Interviewer: The target is a peptidylprolyl isomerase from Sphingomonadales. What surface does the binder cover?

Target: MRTSFLGIAALALTSTLSAQEAPTGAPSPNAIVETAAKEEWVQIDTDDLIVMTLAPDAKGEPREVVIQLMPAPFSQGWVSNIRTLARAKWYDGISVNRVQDNYVVQWGDPGYDNPESGEMEQKPLPEGLKVMGEEEYFLQSGFRLDEIKVVAGKPIANDSYSEETYFARGFPLASSLDPEKNNGMQHRRSWPVHCYGMVGVGRNYSPDTGSGAELYTVIGHAPRHLDRNIALVGRIISGMEHLSSLPRGTGELGFYTEEEAELRTPILSVRVVSDLAANGTYQERSAVERKYAYEYLSTESETFAKYAEARANRRDPFFIKPAGGADICNIPVPVRTFDYVRYEPLDGPAPEEAETK

Starting binder: MSEKEKEEKIEKIYKKFLKLFKGMTPEEIEEKFKELEKKNEIFKKVAEQFFKNVSGRNLQPRSIKFDFLDFIDKLLEYLSEEEIEEILK

Predicted complex (target, then binder):
Amino acid sequence: MRTSFLGIAALALTSTLSAQEAPTGAPSPNAIVETAAKEEWVQIDTDDLIVMTLAPDAKGEPREVVIQLMPAPFSQGWVSNIRTLARAKWYDGISVNRVQDNYVVQWGDPGYDNPESGEMEQKPLPEGLKVMGEEEYFLQSGFRLDEIKVVAGKPIANDSYSEETYFARGFPLASSLDPEKNNGMQHRRSWPVHCYGMVGVGRNYSPDTGSGAELYTVIGHAPRHLDRNIALVGRIISGMEHLSSLPRGTGELGFYTEEEAELRTPILSVRVVSDLAANGTYQERSAVERKYAYEYLSTESETFAKYAEARANRRDPFFIKPAGGADICNIPVPVRTFDYVRYEPLDGPAPEEAETK
Amino acid sequence: MSEKEKEEKIEKIYKKFLKLFKGMTPEEIEEKFKELEKKNEIFKKVAEQFFKNVSGRNLQPRSIKFDFLDFIDKLLEYLSEEEIEEILK
Repeated sequence: MRTSFLGIAALALTSTLSAQEAPTGAPSPNAIVETAAKEEWVQIDTDDLIVMTLAPDAKGEPREVVIQLMPAPFSQGWVSNIRTLARAKWYDGISVNRVQDNYVVQWGDPGYDNPESGEMEQKPLPEGLKVMGEEEYFLQSGFRLDEIKVVAGKPIANDSYSEETYFARGFPLASSLDPEKNNGMQHRRSWPVHCYGMVGVGRNYSPDTGSGAELYTVIGHAPRHLDRNIALVGRIISGMEHLSSLPRGTGELGFYTEEEAELRTPILSVRVVSDLAANGTYQERSAVERKYAYEYLSTESETFAKYAEARANRRDPFFIKPAGGADICNIPVPVRTFDYVRYEPLDGPAPEEAETK
Repeated sequence: MSEKEKEEKIEKIYKKFLKLFKGMTPEEIEEKFKELEKKNEIFKKVAEQFFKNVSGRNLQPRSIKFDFLDFIDKLLEYLSEEEIEEILK
């Protein structure tokens, strides 16, 4: 963040971390996150936030799911398609059509490749969608990644699926030597990992890579066998409970059958957050920015490295023996909301007595 | 005054701040704010709250702009447009 206004905020930094008496034993991972300095948090751009509004629950309470989209360079063709679909309002009126226990929740067009649903007509896709190749499920590691530090100072515990795992720009990644170009040139591939709450793109058999019209999220054991086989486009950062609590479908792969049609949760809208405020008054635009003011702990920060190490080796008072490592999907990247500036009355509680110069 | 007229006034003042800070480093902007704060006690009190909240954060430019527009809106609760323009001279 090198803008003049961002530079104001950076230069006015004053750290007031106090020395506190440590509890017996090492601090917990959450206690470590609480020590993170303001500059270690990264605001998520509202262009990278998707808000999905579900029909209200049985009690009439609203349900919103917020998705952080994958940053460059990963999955950008699918990410672009998701924005195109949202801007065309294509997702409006689709539904959750699959809830498979210990696997995924999937939403999309109930008439798309879903014969158990009884829905026969497909919703036409808008023009302008990109078609990606299967090689775009991963990156050649010859591209510079914006990751400079190895998470936790030691390799994250052995991974059954890759040679190395990392975090970069708030997302979990895996990497291995490229088997097709490993002729002494140490070329590597990197790809995002199917952790709980990651969002992927539904597709048919190869060579179809999916458009972004069918999306799912992980609600079970991390299905790592999907890594490099499907595009990952983001993660759910708020409202996961509105998907993970849904009734399971009884179709072969957890799809809702025709008899279960009433269980399909309608999706009322999917919007790019930055679009919600594009044409409003300043107050309306500011209110949107405040509502969706999310930041994540920089995965390149020293506090994240300490947090990840504590996740790998719990030494806080409950734990007797450190595990010696962690699966990367057991190190969730912290996300929080932050408050925009709130002004107090200059004269305290009697505003009619407030004086101005 | 309508919300549209209020927004236009805030945007006008915002552009005057941008002109004042054009080409400055973050350190130069901070020092300039300290000079402006000496001119008016209300400006100082509102500016102190603004900087308390934004200092040290990795904010997107759009968010910084909205924080600054809120700062101007708060100033206008206590100061006229003419008083703010005088501070900025």

Designer: It spans the target's Lys38 to Asp47 segment, the helical patch around Tyr282 and Arg290, and the loop from Phe338 to Leu346. All structures and binding effects here are computed predictions, not measurements.

Interviewer: One candidate carries Y14W/N40Q/F50Y/V54W. Of these binder residues, only Phe50 has a steady contact, with target Tyr343. Does this help or hurt?

Designer: It hurts badly in the prediction, leaving no reliable pose. Added bulk may disturb the fit, but no single edit can be blamed.

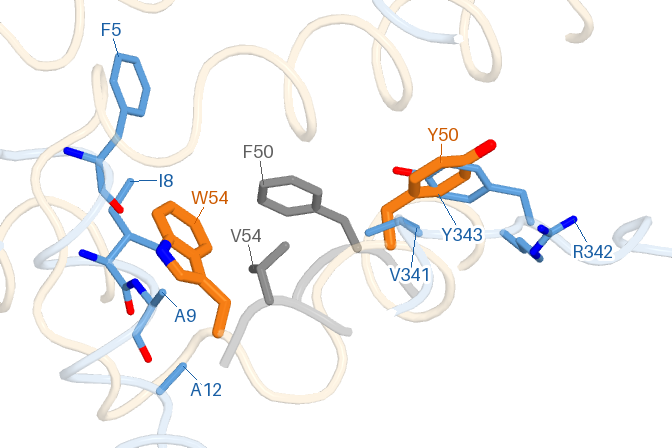
V54W and F50Y overlaid on the earlier pose near target Val341, Arg342 and Tyr343, with old side chains gray, new ones orange and target residues blue. Throughout, dashed lines are the polar contacts of just the one model drawn; the text goes by what most predictions agree on, which may be fewer bonds.

Interviewer: In R62F/E83K, binder Arg62 pairs with target Asp45 and Asp47 and contacts Thr46 and Glu289, while Glu83 has no steady partner. What happens to affinity?

Designer: Predicted affinity falls sharply, and the binder's placement becomes uncertain. Phenylalanine cannot form salt bridges, a plausible cost beside this acidic patch.

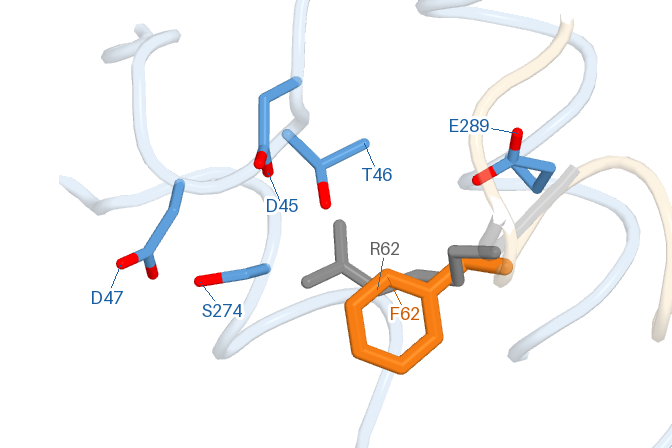
R62F near target Asp45, Thr46, Asp47 and Glu289.

Interviewer: Binder Tyr78 rests on target Leu346 and hydrogen-bonds to its backbone; Glu30 has no lasting contact. Does E30R/Y78W at least match the current lead?

Designer: No, it is predicted to fall far short, again without a dependable pose. Losing the tyrosine hydroxyl may matter, though the charge reversal could too.

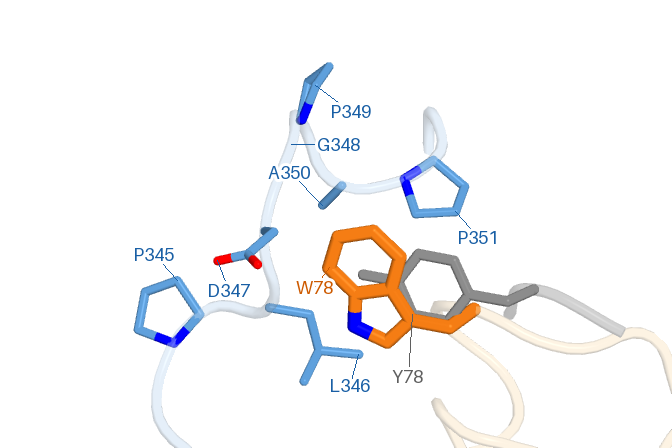
Y78W near target Pro345, Leu346 and Pro351.

Interviewer: Binder Phe66 lies against target Arg285, Ser286 and Glu289. Does F66L help or hurt?

Designer: It helps predicted binding and becomes the current lead. Leucine keeps those partners, so the smaller side chain may simply fit this helix surface more comfortably.

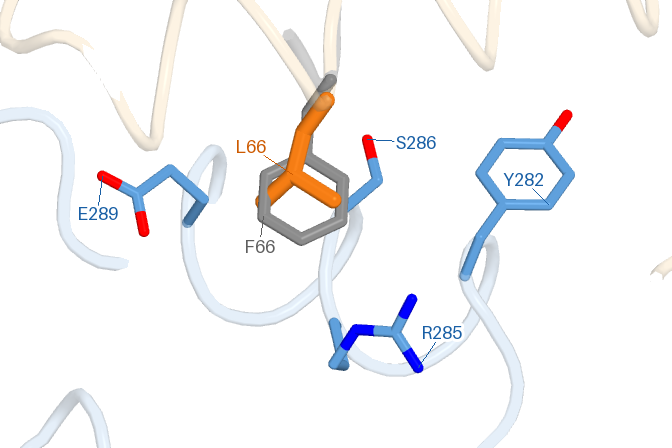
F66L near target Arg285, Ser286 and Glu289.

Interviewer: Binder Asp67 touches target Tyr340, and Asp70 pairs with target Arg290. What does D67M/D70E do to affinity?

Designer: Predicted affinity rises, and both edits stay. Met67 still meets Tyr340, while Glu70 keeps the salt bridge, touches target Tyr282 and hydrogen-bonds to target Ser286. Methionine probably suits the aromatic ring and glutamate reaches farther, but their contributions are inseparable.

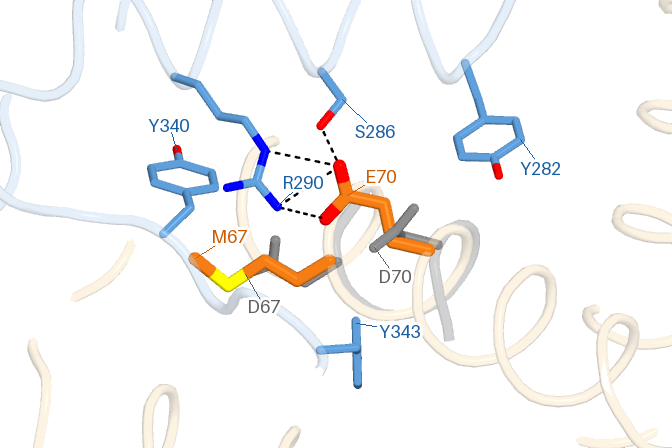
D70E and D67M near target Tyr282, Ser286, Arg290 and Tyr340.

Interviewer: Binder Ser63 hydrogen-bonds to target Gln43 and Glu289, and Phe71 grazes target Tyr343. Does S63T/F71G match the current lead?

Designer: Yes, it is predicted to surpass it, and takes over. Thr63 keeps both bonds and adds packing against target Gln43 and Tyr340, while Gly71 remains peripheral. Threonine's methyl may help, though neither edit appears alone.

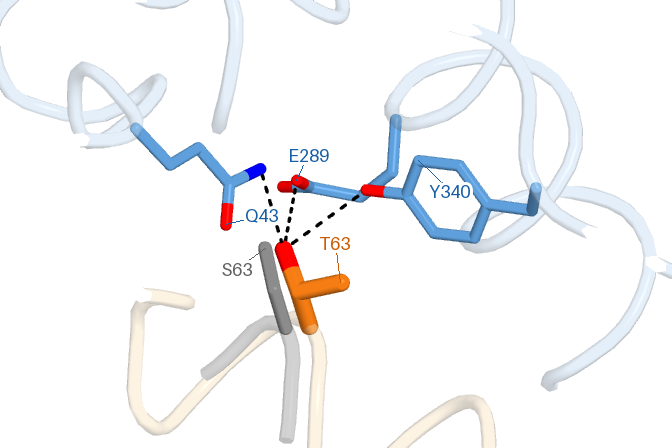
S63T near target Gln43, Glu289 and Tyr340.

Interviewer: Take L59Y/R62K/E70D/Y78N. Binder Leu59 touches target Phe338; Arg62 meets Asp45 and Glu289; Glu70 meets Tyr282, Tyr343 and Arg290; and Tyr78 holds Leu346. Better or worse for binding?

Designer: Much worse, by prediction. Tyr59 and Lys62 gain contacts and Asp70 keeps its salt bridge, but Asn78 loses the backbone bond. Binder Ile42 and Lys45 also leave target Leu346, and binder Arg57 loses target Glu295. Those losses may outweigh the gains.

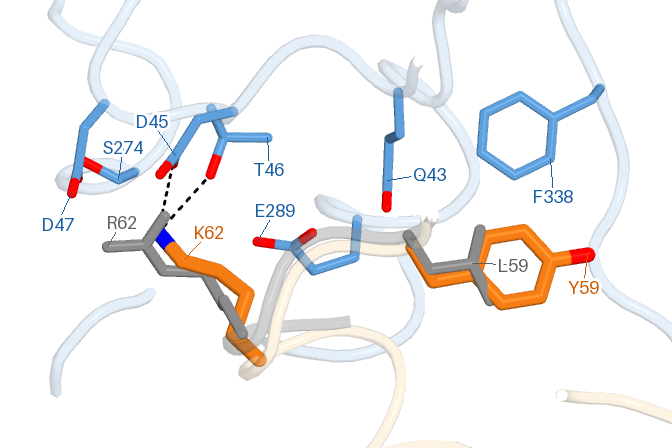
R62K and L59Y near target Asp45, Asp47 and Phe338.

Interviewer: L59F/E70R again replaces the binder leucine on target Phe338 and the glutamate paired with target Arg290. How does affinity respond?

Designer: It is predicted to fall. Phe59 keeps Phe338 and adds target Gln43, but Arg70 puts a positive charge beside Arg290. Repulsion in place of a salt bridge is a likely contributor.

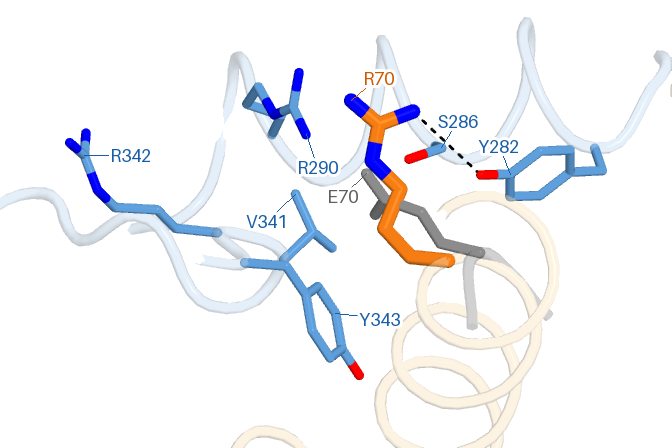
E70R near target Arg290, Val341 and Tyr343.

Interviewer: Consider E48Y/Q49K/N58S/L59Y. Binder Glu48 has no steady partner, Gln49 contacts target Tyr343 and Glu344, Asn58 bonds to the target backbone at Glu39, Trp41 and Gln43, and Leu59 touches Phe338. Does it clear the bar?

Designer: No, it falls far short in the prediction, and the pose shifts. Tyr48 reaches target Pro351 and Lys49 moves to Pro345 and Leu346, while Ser58 and Tyr59 largely disengage. Losing the asparagine's backbone bonds may unseat the binder's loop.

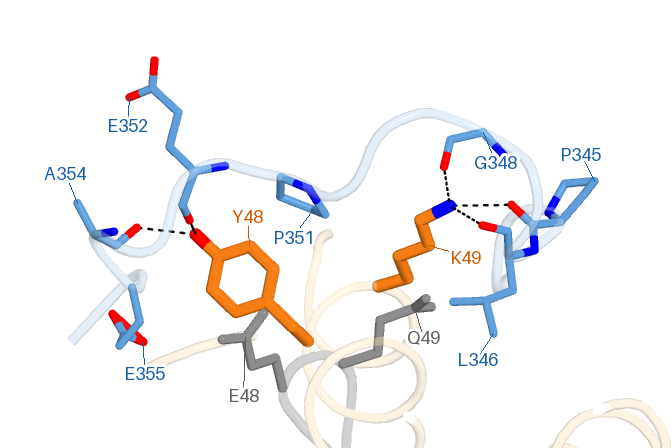
Q49K and E48Y near target Pro345, Leu346 and Pro351.

Interviewer: Binder Gln60 touches target Gln43 and Asp45 and bonds to Gln43's backbone, while Arg62 pairs with Asp45. Does Q60L/R62K help or hurt?

Designer: It hurts predicted binding. Lys62 forms salt bridges with target Asp45, Asp47 and Glu289, but Leu60 loses the bond to Gln43's backbone. Leucine may be too nonpolar for this spot.

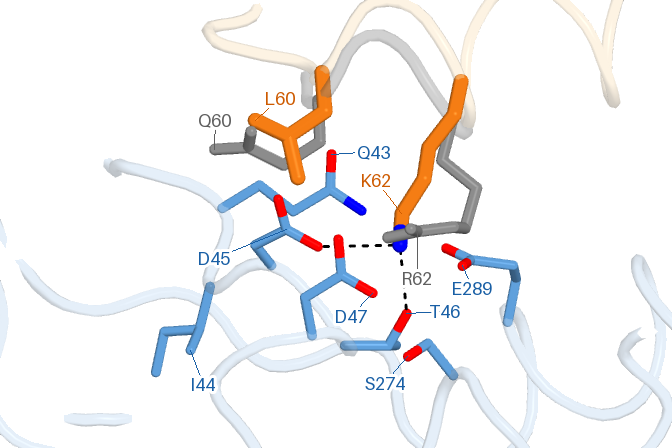
R62K and Q60L near target Gln43, Asp45, Asp47 and Glu289.

Interviewer: Binder Ile10 sits on target Tyr282, and Val46 on target Tyr343 and Leu346. What happens to affinity with I10V/V46I?

Designer: Predicted affinity holds steady, so the current lead stays. Both keep their partners, although binder Glu70 slips off Tyr282. These modest hydrophobic swaps seem tolerated.

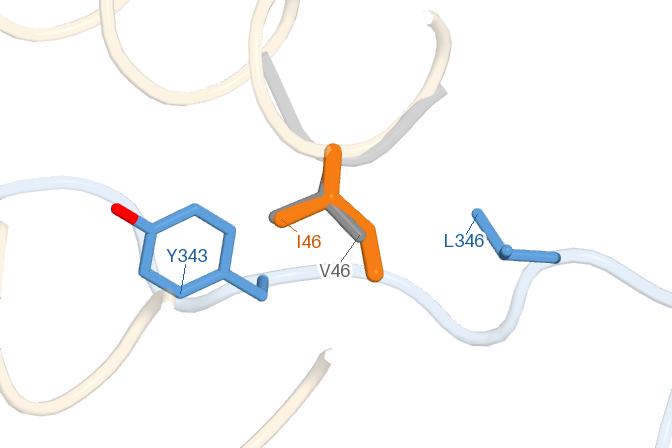
V46I near target Tyr343 and Leu346.

Interviewer: In E7K/Q60Y, binder Glu7 contacts target Thr281 and Tyr282 and pairs with Arg285; Gln60 holds target Gln43 and Asp45. Is it as good as the current lead?

Designer: No, it is predicted to be far weaker. Lys7 has no steady contact, and Tyr60 loses the bond to Gln43's backbone. A positive charge near Arg285 probably adds to the damage.

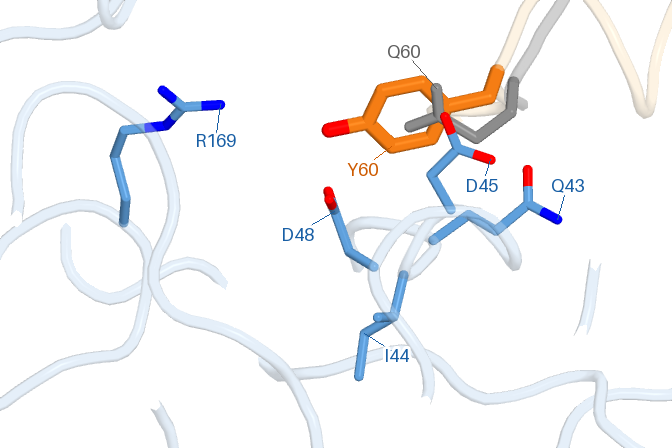
Q60Y near target Gln43, Ile44 and Asp45.

Interviewer: What about E3Q/E37D/R62L/E70A? Binder Glu3 brushes target Gln283, Glu37 has no steady partner, and Arg62 and Glu70 pair with target Asp45 and Arg290, respectively. Help or harm?

Designer: Harm is predicted. Gln3 gains a hydrogen bond to Gln283, but Leu62 only skims target Glu289 and Ala70 retains just target Tyr343. The missing salt bridges are the likely cost.

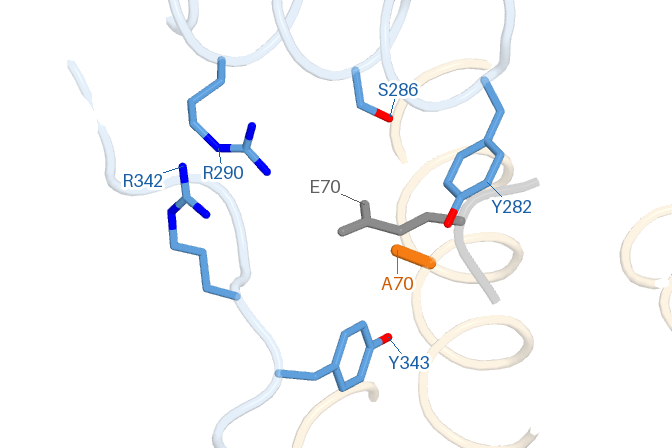
E70A near target Tyr282, Arg290 and Tyr343.

Interviewer: Binder Lys6 hardly reaches target Gln283, and Val46 lies on target Tyr343 and Leu346. What does K6T/V46L do to affinity?

Designer: Predicted affinity barely changes, and neither edit is kept. Thr6 has no steady contact, and Leu46 keeps only Leu346. Position 46 seems to accept several aliphatic shapes.

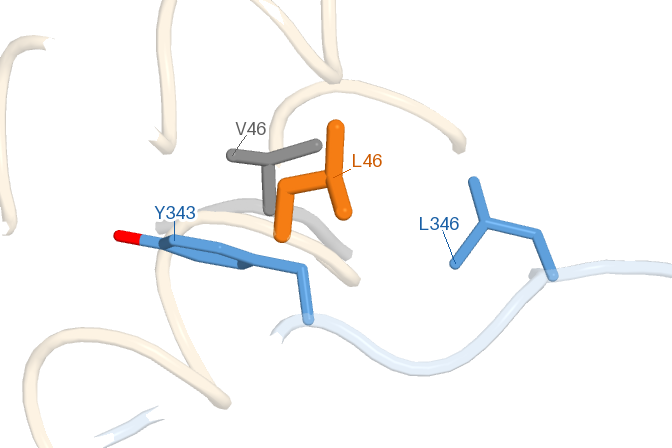
V46L near target Tyr343 and Leu346.

Interviewer: Binder Met67 touches target Tyr340 and bonds through its backbone to Tyr343, where binder Lys74 also rests. Does M67I/K74L meet the bar?

Designer: Yes, it is predicted to match the current lead, without replacing it. Ile67 adds packing on Tyr343 and Leu74 reaches target Leu346. The contacts don't explain why that brings no gain.

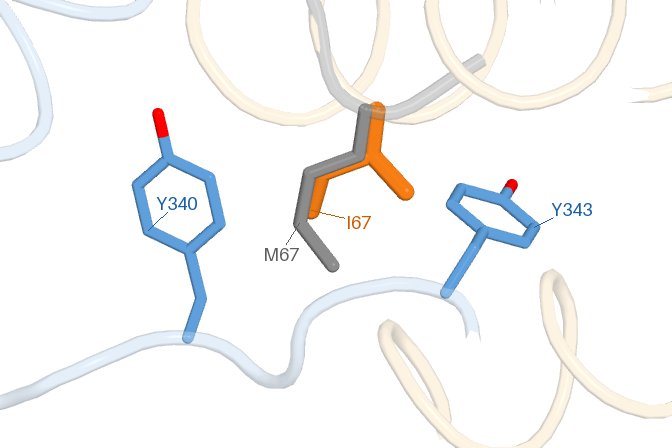
M67I near target Tyr340 and Tyr343.

Interviewer: In I10V/N53S/S55K/R62K, binder Ile10 touches target Tyr282, Asn53 holds Val341, Ser55 bonds through its backbone to Lys38, and Arg62 meets Asp45 and Glu289. Does it help or hurt?

Designer: It helps predicted binding and becomes the current lead. Val10 and Lys55 keep their contacts, and Ser53 still touches Val341 but loses a hydrogen bond. Lys62 engages target Asp45, Thr46 and Asp47. That may contribute, but R62K also appears in weaker candidates, so the credit belongs to the combination.

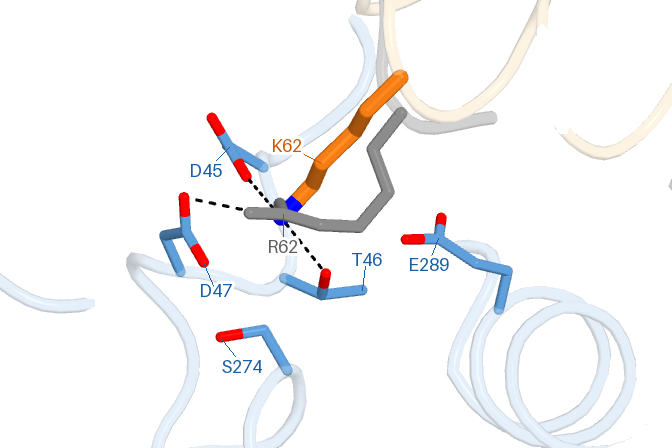
R62K near target Asp45, Thr46 and Asp47.

Interviewer: Which design is best overall?

Designer: That one, carrying I10V/N53S/S55K/R62K/S63T/F66L/D67M/D70E/F71G. It is predicted to bind far better than the start, with a confidently modelled interface.

Final binder: MSEKEKEEKVEKIYKKFLKLFKGMTPEEIEEKFKELEKKNEIFKKVAEQFFKSVKGRNLQPKTIKLMFLEGIDKLLEYLSEEEIEEILK

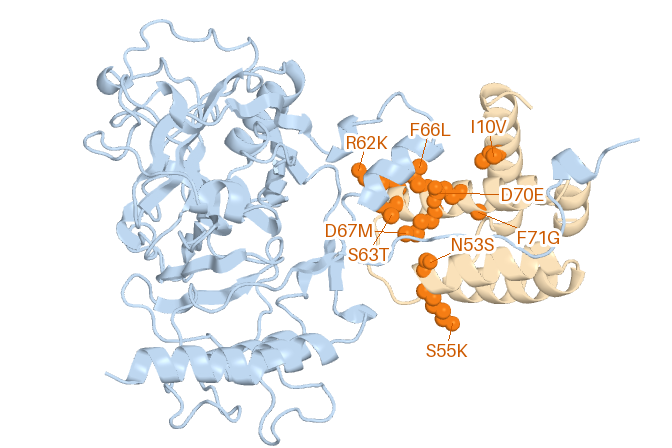
The final complex, with the target pale blue, the binder pale orange and side chains that differ from the start as orange spheres.

Interviewer: What does this target want from a binder?

Designer: The predictions favor complementary charges: lysine or arginine at binder position 62 for target Asp45 and Asp47, and glutamate at 70 for target Arg290. They favor leucine at 66 against the target helix, methionine or isoleucine at 67 on target Tyr340, and threonine at 63 between target Gln43 and Glu289. Aliphatic residues suit position 10, on target Tyr282, and position 46, by target Tyr343 and Leu346.

They also favor keeping binder Asn58 and Gln60 along target residues 39 to 45, Tyr78 on target Leu346, and Glu7 by target Tyr282. Avoid positive charge at binder positions 7 and 70, hydrophobic residues at 62, and replacing Asn58, Gln60 or Tyr78, bearing in mind that these warnings all come from combined edits.